Designing an antibody Fv against a cytochrome b5 heme-binding domain

Our target is a cytochrome b5 heme-binding domain-containing protein from Bacillota, or possibly one domain of it: MRLNMAQTFTKEELKQYDGQDGRKAYVAIDGTVYDLTDVPAWQGGKHHGQMAGNDLSEVIKKAPHQKSVLAKLPVVGTLTD

And here is the antibody Fv we start from: VH: QVQLQESGPGLVKPSETLSLTCTVSGFSISDYNLHWVRQAPGKGLEWLGVINSDGTTKYNTPFTSRLTISVDTSKNQFSLKLSSVTAADTAVYYCARFIASGDYHWGQGTLVTVSS VL: EIVLTQSPDFQSVTPKEKVTITCRASQSVGRDLHWYQQKPDQSPKLLIKHASTLQSGIPSRFSGSGSGTDFTLTINSLEAEDAATYYCQQTLKRPLTFGQGTKLEIK

The site is mostly loop, including target Tyr17, the stretch from Asp21 to Lys24, and Asp38. Gln7, Thr8 and Val76 lie in strands, and Glu13 and Gln16 are helical. Antibody residues always carry a VH or VL label, and numbering is sequential along each chain.

Every structure and outcome here is computed, with no experiment behind it. Each step is compared with the best design so far, which we call the baseline.

Step 1. We begin in CDR-L3 with VL L92F. The starting design has no reliable placement on the target, so we cannot say what the leucine touches. Predicted binding improves greatly, and this becomes the baseline. The phenylalanine rests against target Gln16, Tyr17 and Arg23, and its backbone hydrogen-bonds to that of Lys24. A broad, flat ring plausibly gives these side chains a surface to gather around.

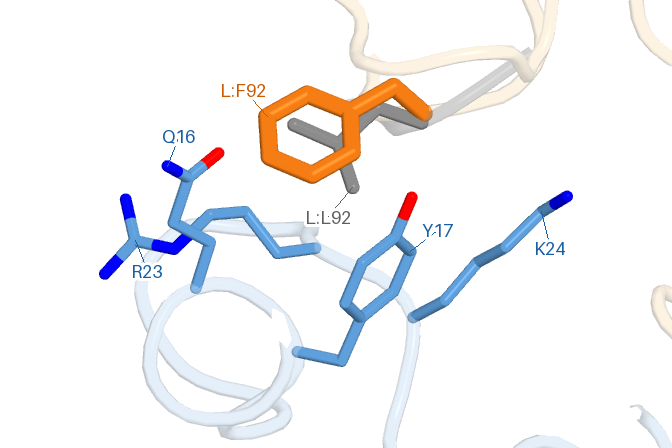
VL L92F, with the old side chain in gray, the new one in orange, and target Gln16, Tyr17, Arg23 and Lys24 in blue. The close-ups each come from a single predicted structure, whose polar contacts are dashed; some don't hold up in repeat predictions, and the text doesn't count them.

Step 2. VL F92Y adds a hydroxyl to the ring lying against target Gln16, Tyr17 and Arg23. This mutant is expected to bind far less avidly than the baseline, so we drop it. The pose shifts, the tyrosine keeps only Gln16, and VL Lys93 loses a salt bridge to target Asp21. Perhaps the hydroxyl cannot be accommodated where the ring sits.

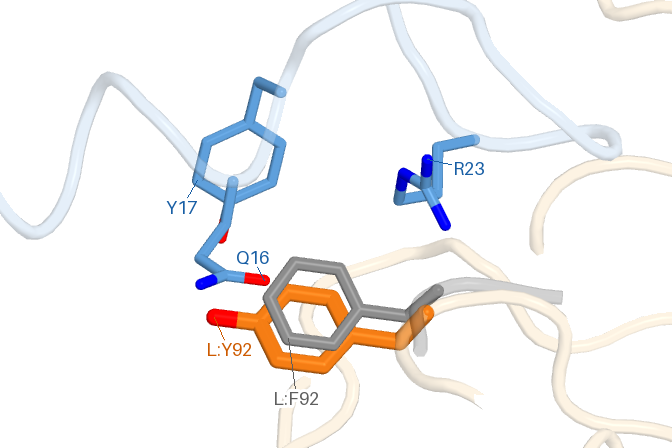
VL F92Y beside target Gln16, Tyr17 and Arg23, with the old binder laid onto the new pose.

Step 3. Now to CDR-H3, where VH A100Q replaces an alanine that sits against target Tyr26. The change sharply decreases predicted affinity, and the alanine stays. No dependable pose emerges, which may mean that this spot has room for a methyl group but not for a longer, polar side chain.

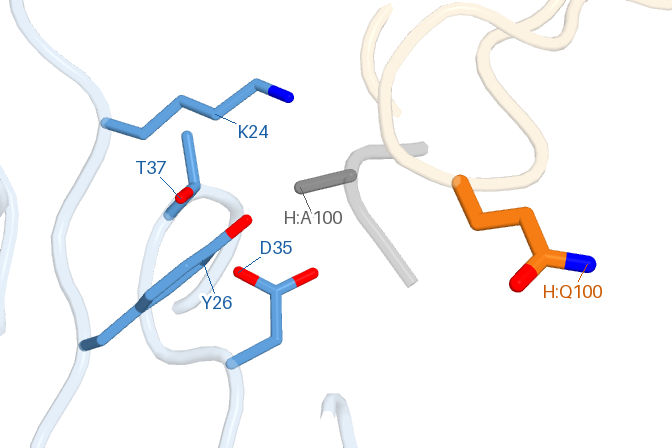
VH A100Q laid onto the earlier pose, near target Lys24, Tyr26, Asp35 and Thr37.

Step 4. Three replacements come together: VH N52T and D54S in CDR-H2, and VH S101I in CDR-H3. The asparagine contacts target Gln43, the aspartate Pro40 and Gln43, and the serine grazes Pro74, Val75 and Val76. The computed effect on binding is favorable, and all three are carried forward. VH Thr52 now leans on target Asp38, VH Ser54 brushes Asp38 and Pro40, and VH Ile101 just reaches Arg2, Ala6 and Val75. A closer fit around Asp38 may help, but we cannot credit any single replacement.

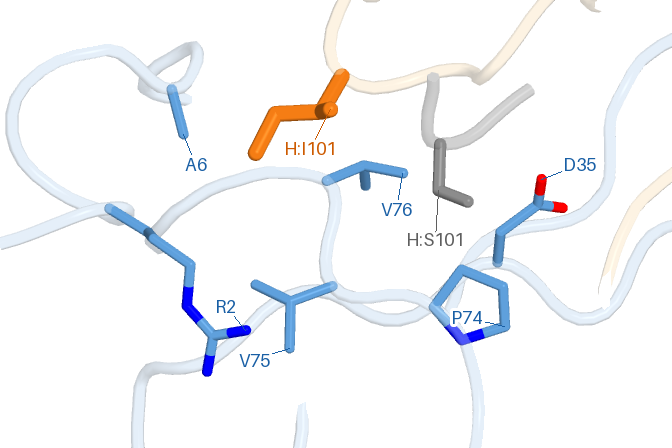
VH S101I with target Arg2, Ala6, Asp35, Pro74, Val75 and Val76.

Step 5. VL F92D puts a carboxylate where the ring meets target Gln16, Tyr17 and Arg23. This variant is predicted to bind much worse, and the baseline stands. The antibody can no longer be placed with confidence. You might expect an acid to suit Arg23, but a short, charged side chain probably cannot supply the packing that the ring does.

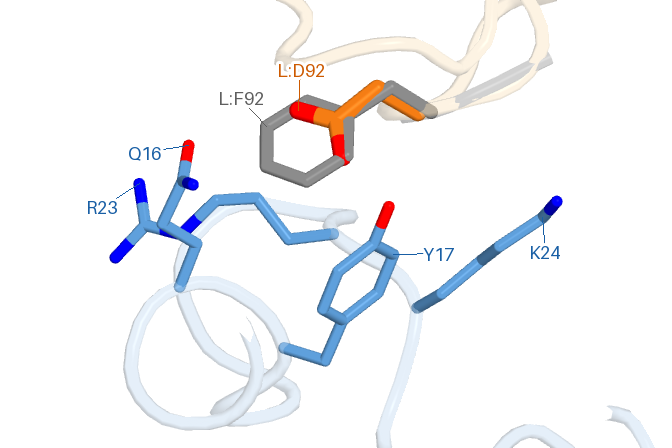
VL F92D laid onto the earlier pose, near target Gln16, Tyr17, Arg23 and Lys24.

Step 6. Next door, VL T91D replaces a threonine that hydrogen-bonds to target Lys24 through both backbone and side chain. As far as modelled binding goes, the replacement is beneficial, and we keep it. The aspartate forms a salt bridge with Lys24, while VH Ile101 settles against target Val75 and Val76. The likely gain is a charged partner for the lysine's ammonium group in place of a neutral one.

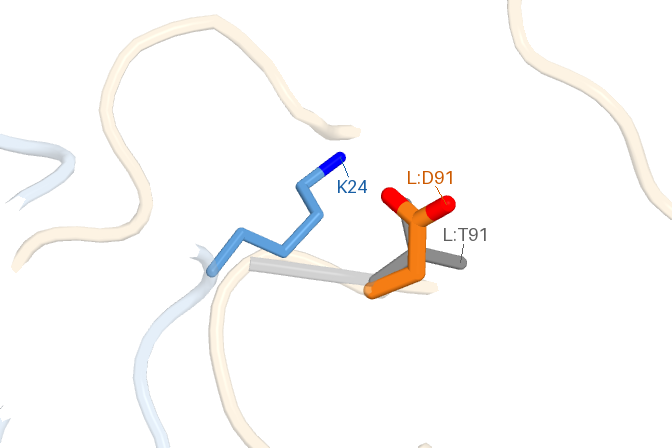
VL T91D with target Lys24.

Step 7. Here we combine VH I101L, VL R31K and VL Q55E. The isoleucine contacts target Met1, Arg2, Ala6, Val75 and Val76. The arginine, in CDR-L1, hydrogen-bonds to the Thr8 backbone and pairs with Glu13, and the glutamine, in CDR-L2, skims Met5. Predicted binding remains comparable, so none is adopted. The leucine retains Ala6 and both valines, the lysine only grazes Glu13 and Tyr17, and the glutamate finds no lasting partner. These thinner contacts do not explain the even result.

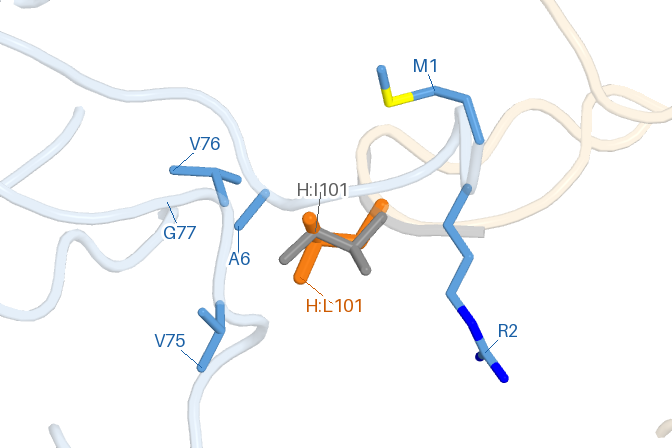
VH I101L with target Met1, Arg2, Ala6, Val75, Val76 and Gly77.

Step 8. VL F92L returns the original leucine to the present baseline, removing the ring from target Gln16, Tyr17 and Arg23. We expect this mutant to bind far less avidly, and phenylalanine stays. Yet the leucine touches the same residues and keeps the backbone bond to Lys24, so its partners alone cannot explain the drop. A flat ring may simply fit them more closely than a branched side chain.

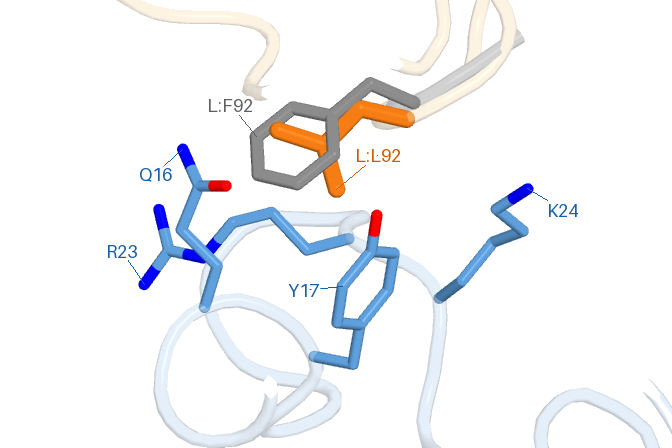
VL F92L with target Gln16, Tyr17, Arg23 and Lys24.

Step 9. VH G102A adds a methyl group to a CDR-H3 glycine that has no consistent contact with the target. The change leaves predicted affinity about where it is, and we retain glycine. The alanine finds no partner either, so the loop seems to tolerate the methyl without profiting from it.

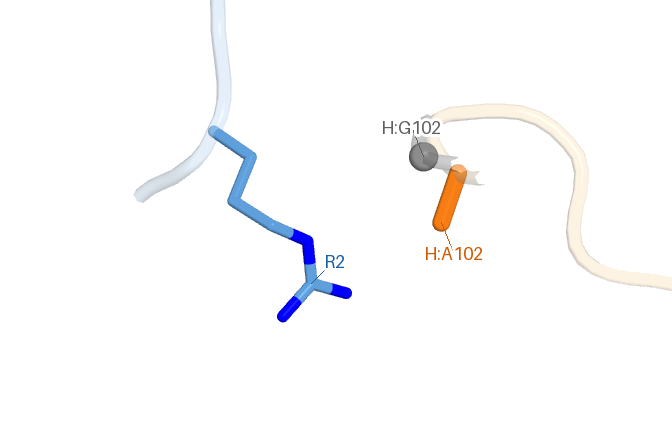
VH G102A with target Arg2.

Step 10. In CDR-L1, VL D32I replaces an aspartate that lies against target Tyr17, hydrogen-bonds to it, and forms a salt bridge with Lys24. The predicted effect is strongly unfavorable, and the baseline holds. There is no trustworthy pose to inspect, but isoleucine can make neither polar interaction, which is the likely cost.

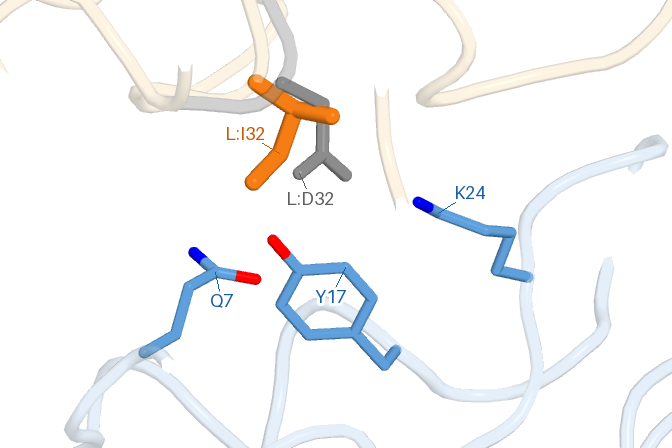
VL D32I laid onto the earlier pose, near target Gln7, Tyr17 and Lys24.

Step 11. VL R94Q changes a CDR-L3 arginine that pairs with target Asp38 and shares a backbone hydrogen bond with Gly22. As modelled, the variant binds much worse, so we set it aside. The backbone bond survives, but the salt bridge goes. Although VL Asp91 gains packing against target Lys24, VL Arg31 lets go of Thr8 and Glu13. The charge pair at Asp38 may therefore steady the wider interface.

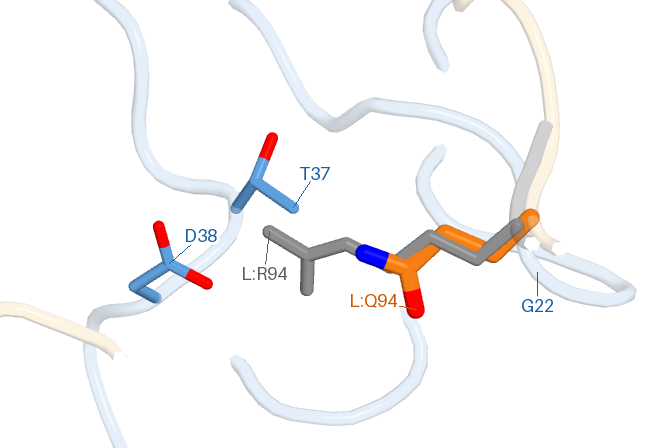
VL R94Q with target Gly22, Thr37 and Asp38.

Step 12. VL D32Q offers target Tyr17 and Lys24 an amide in place of their aspartate partner. For predicted binding, this is highly detrimental, and the aspartate remains. Again we get no reliable pose. Glutamine can hydrogen-bond, so polarity alone seems insufficient: the charge, the shorter reach, or both probably matter.

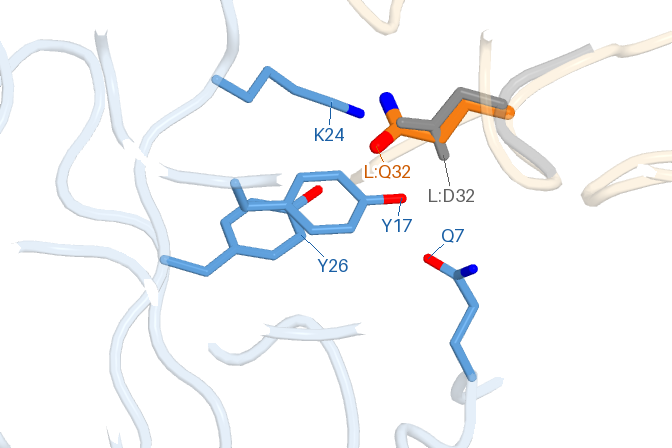
VL D32Q laid onto the earlier pose, near target Gln7, Tyr17, Lys24 and Tyr26.

Step 13. VH D103I replaces a CDR-H3 aspartate that makes no sustained contact with the target. Computed binding deteriorates, and the baseline is unchanged. The new isoleucine has no steady partner either, but VH Ile101 loses its packing against target Ala6, Val75 and Val76. The aspartate may act indirectly, by shaping the loop.

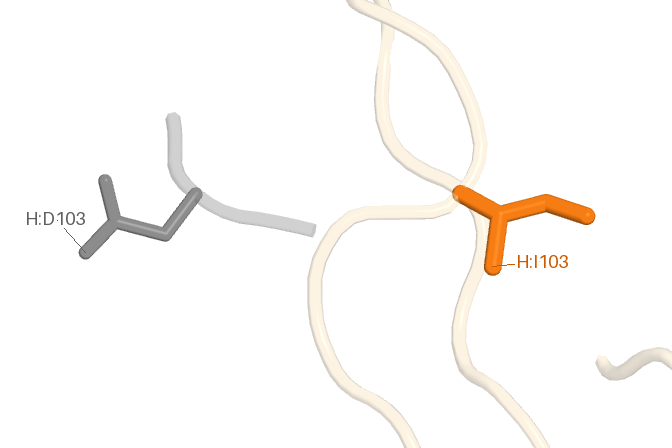
VH D103I, with the old binder laid onto the new pose and no target residue near enough to draw.

Step 14. Back in CDR-H2, VH S53P replaces a serine with no regular target partner. The mutant is expected to bind much as the baseline does, so serine stays. Proline does not engage the target either, and the loop presumably accepts its more restricted backbone.

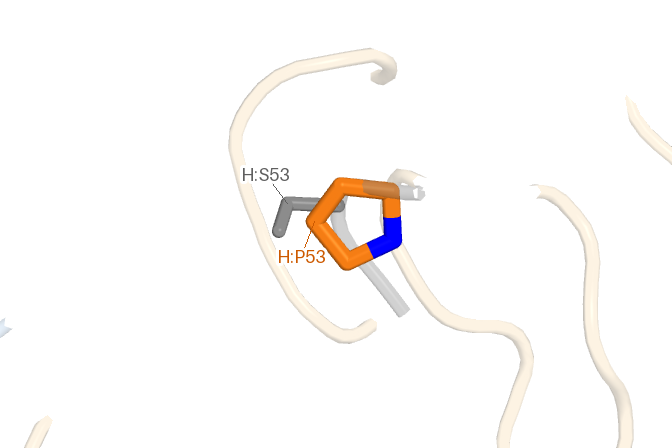
VH S53P, with no target residue near enough to draw.

Step 15. VL G30V gives a side chain to a CDR-L1 glycine that only brushes target Gln16. The change increases predicted affinity and enters the baseline. Valine nestles against Gln16 and Tyr17, probably extending the patch that VL Phe92 covers. Notice that VH Ile101 loses its packing on target Val75 and Val76 here too, so those contacts appear dispensable.

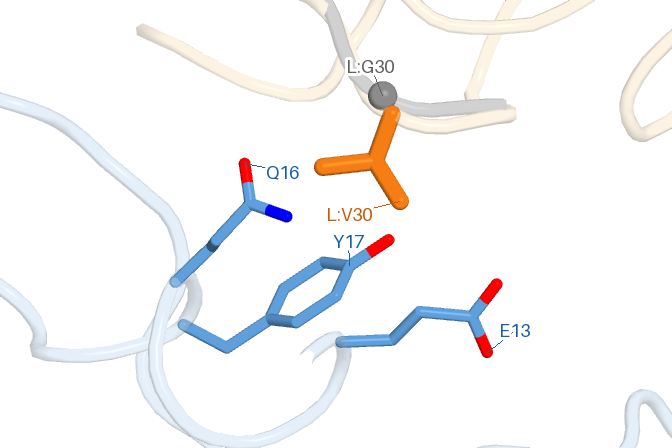
VL G30V with target Glu13, Gln16 and Tyr17.

Step 16. VL D32F puts an aromatic ring in place of the aspartate that links target Tyr17 and Lys24. The computed effect on binding is strongly unfavorable, and we keep the aspartate. No convincing pose is found. As with isoleucine and glutamine, losing a compact negative charge beside Lys24 is the probable cause.

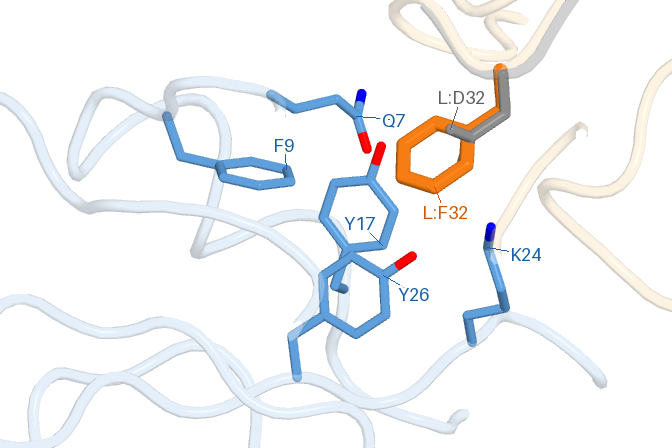
VL D32F laid onto the earlier pose, near target Gln7, Phe9, Tyr17, Lys24 and Tyr26.

That brings us to the best design overall: VH: QVQLQESGPGLVKPSETLSLTCTVSGFSISDYNLHWVRQAPGKGLEWLGVITSSGTTKYNTPFTSRLTISVDTSKNQFSLKLSSVTAADTAVYYCARFIAIGDYHWGQGTLVTVSS VL: EIVLTQSPDFQSVTPKEKVTITCRASQSVVRDLHWYQQKPDQSPKLLIKHASTLQSGIPSRFSGSGSGTDFTLTINSLEAEDAATYYCQQDFKRPLTFGQGTKLEIK

It carries VH N52T, D54S and S101I, together with VL G30V, T91D and L92F. It is predicted to bind far better than the starting design, through a confidently modelled interface.

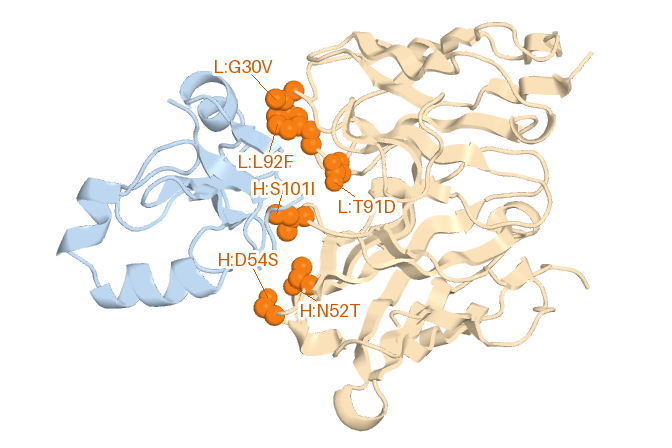
The whole final complex, with the target in pale blue, the binder in pale orange, and side chains that differ from the start as orange spheres.

So what does this target want? The predictions favor an interface carried mainly by CDR-L1 and CDR-L3. Against target Gln16 and Tyr17, they prefer nonpolar packing from valine at VL 30 and phenylalanine at VL 92, whose ring also reaches Arg23. Around that patch they favor matched charges: aspartates at VL 32 and VL 91 for target Lys24, and arginine at VL 94 for target Asp38.

Other contacts are less well tested. VL Arg31 pairs with target Glu13, VL His50 meets Gln7, VL Lys93 lies along Asp21 to Arg23, and VH Asn33 and VH Thr52 flank Asp38, but no step isolates their contributions.

The predictions argue against leucine, tyrosine or aspartate at VL 92, against giving up the charge at VL 32 or VL 94, and against glutamine in place of the small alanine at VH 100. They also favor aspartate over isoleucine at VH 103, even though neither makes lasting contact with the target.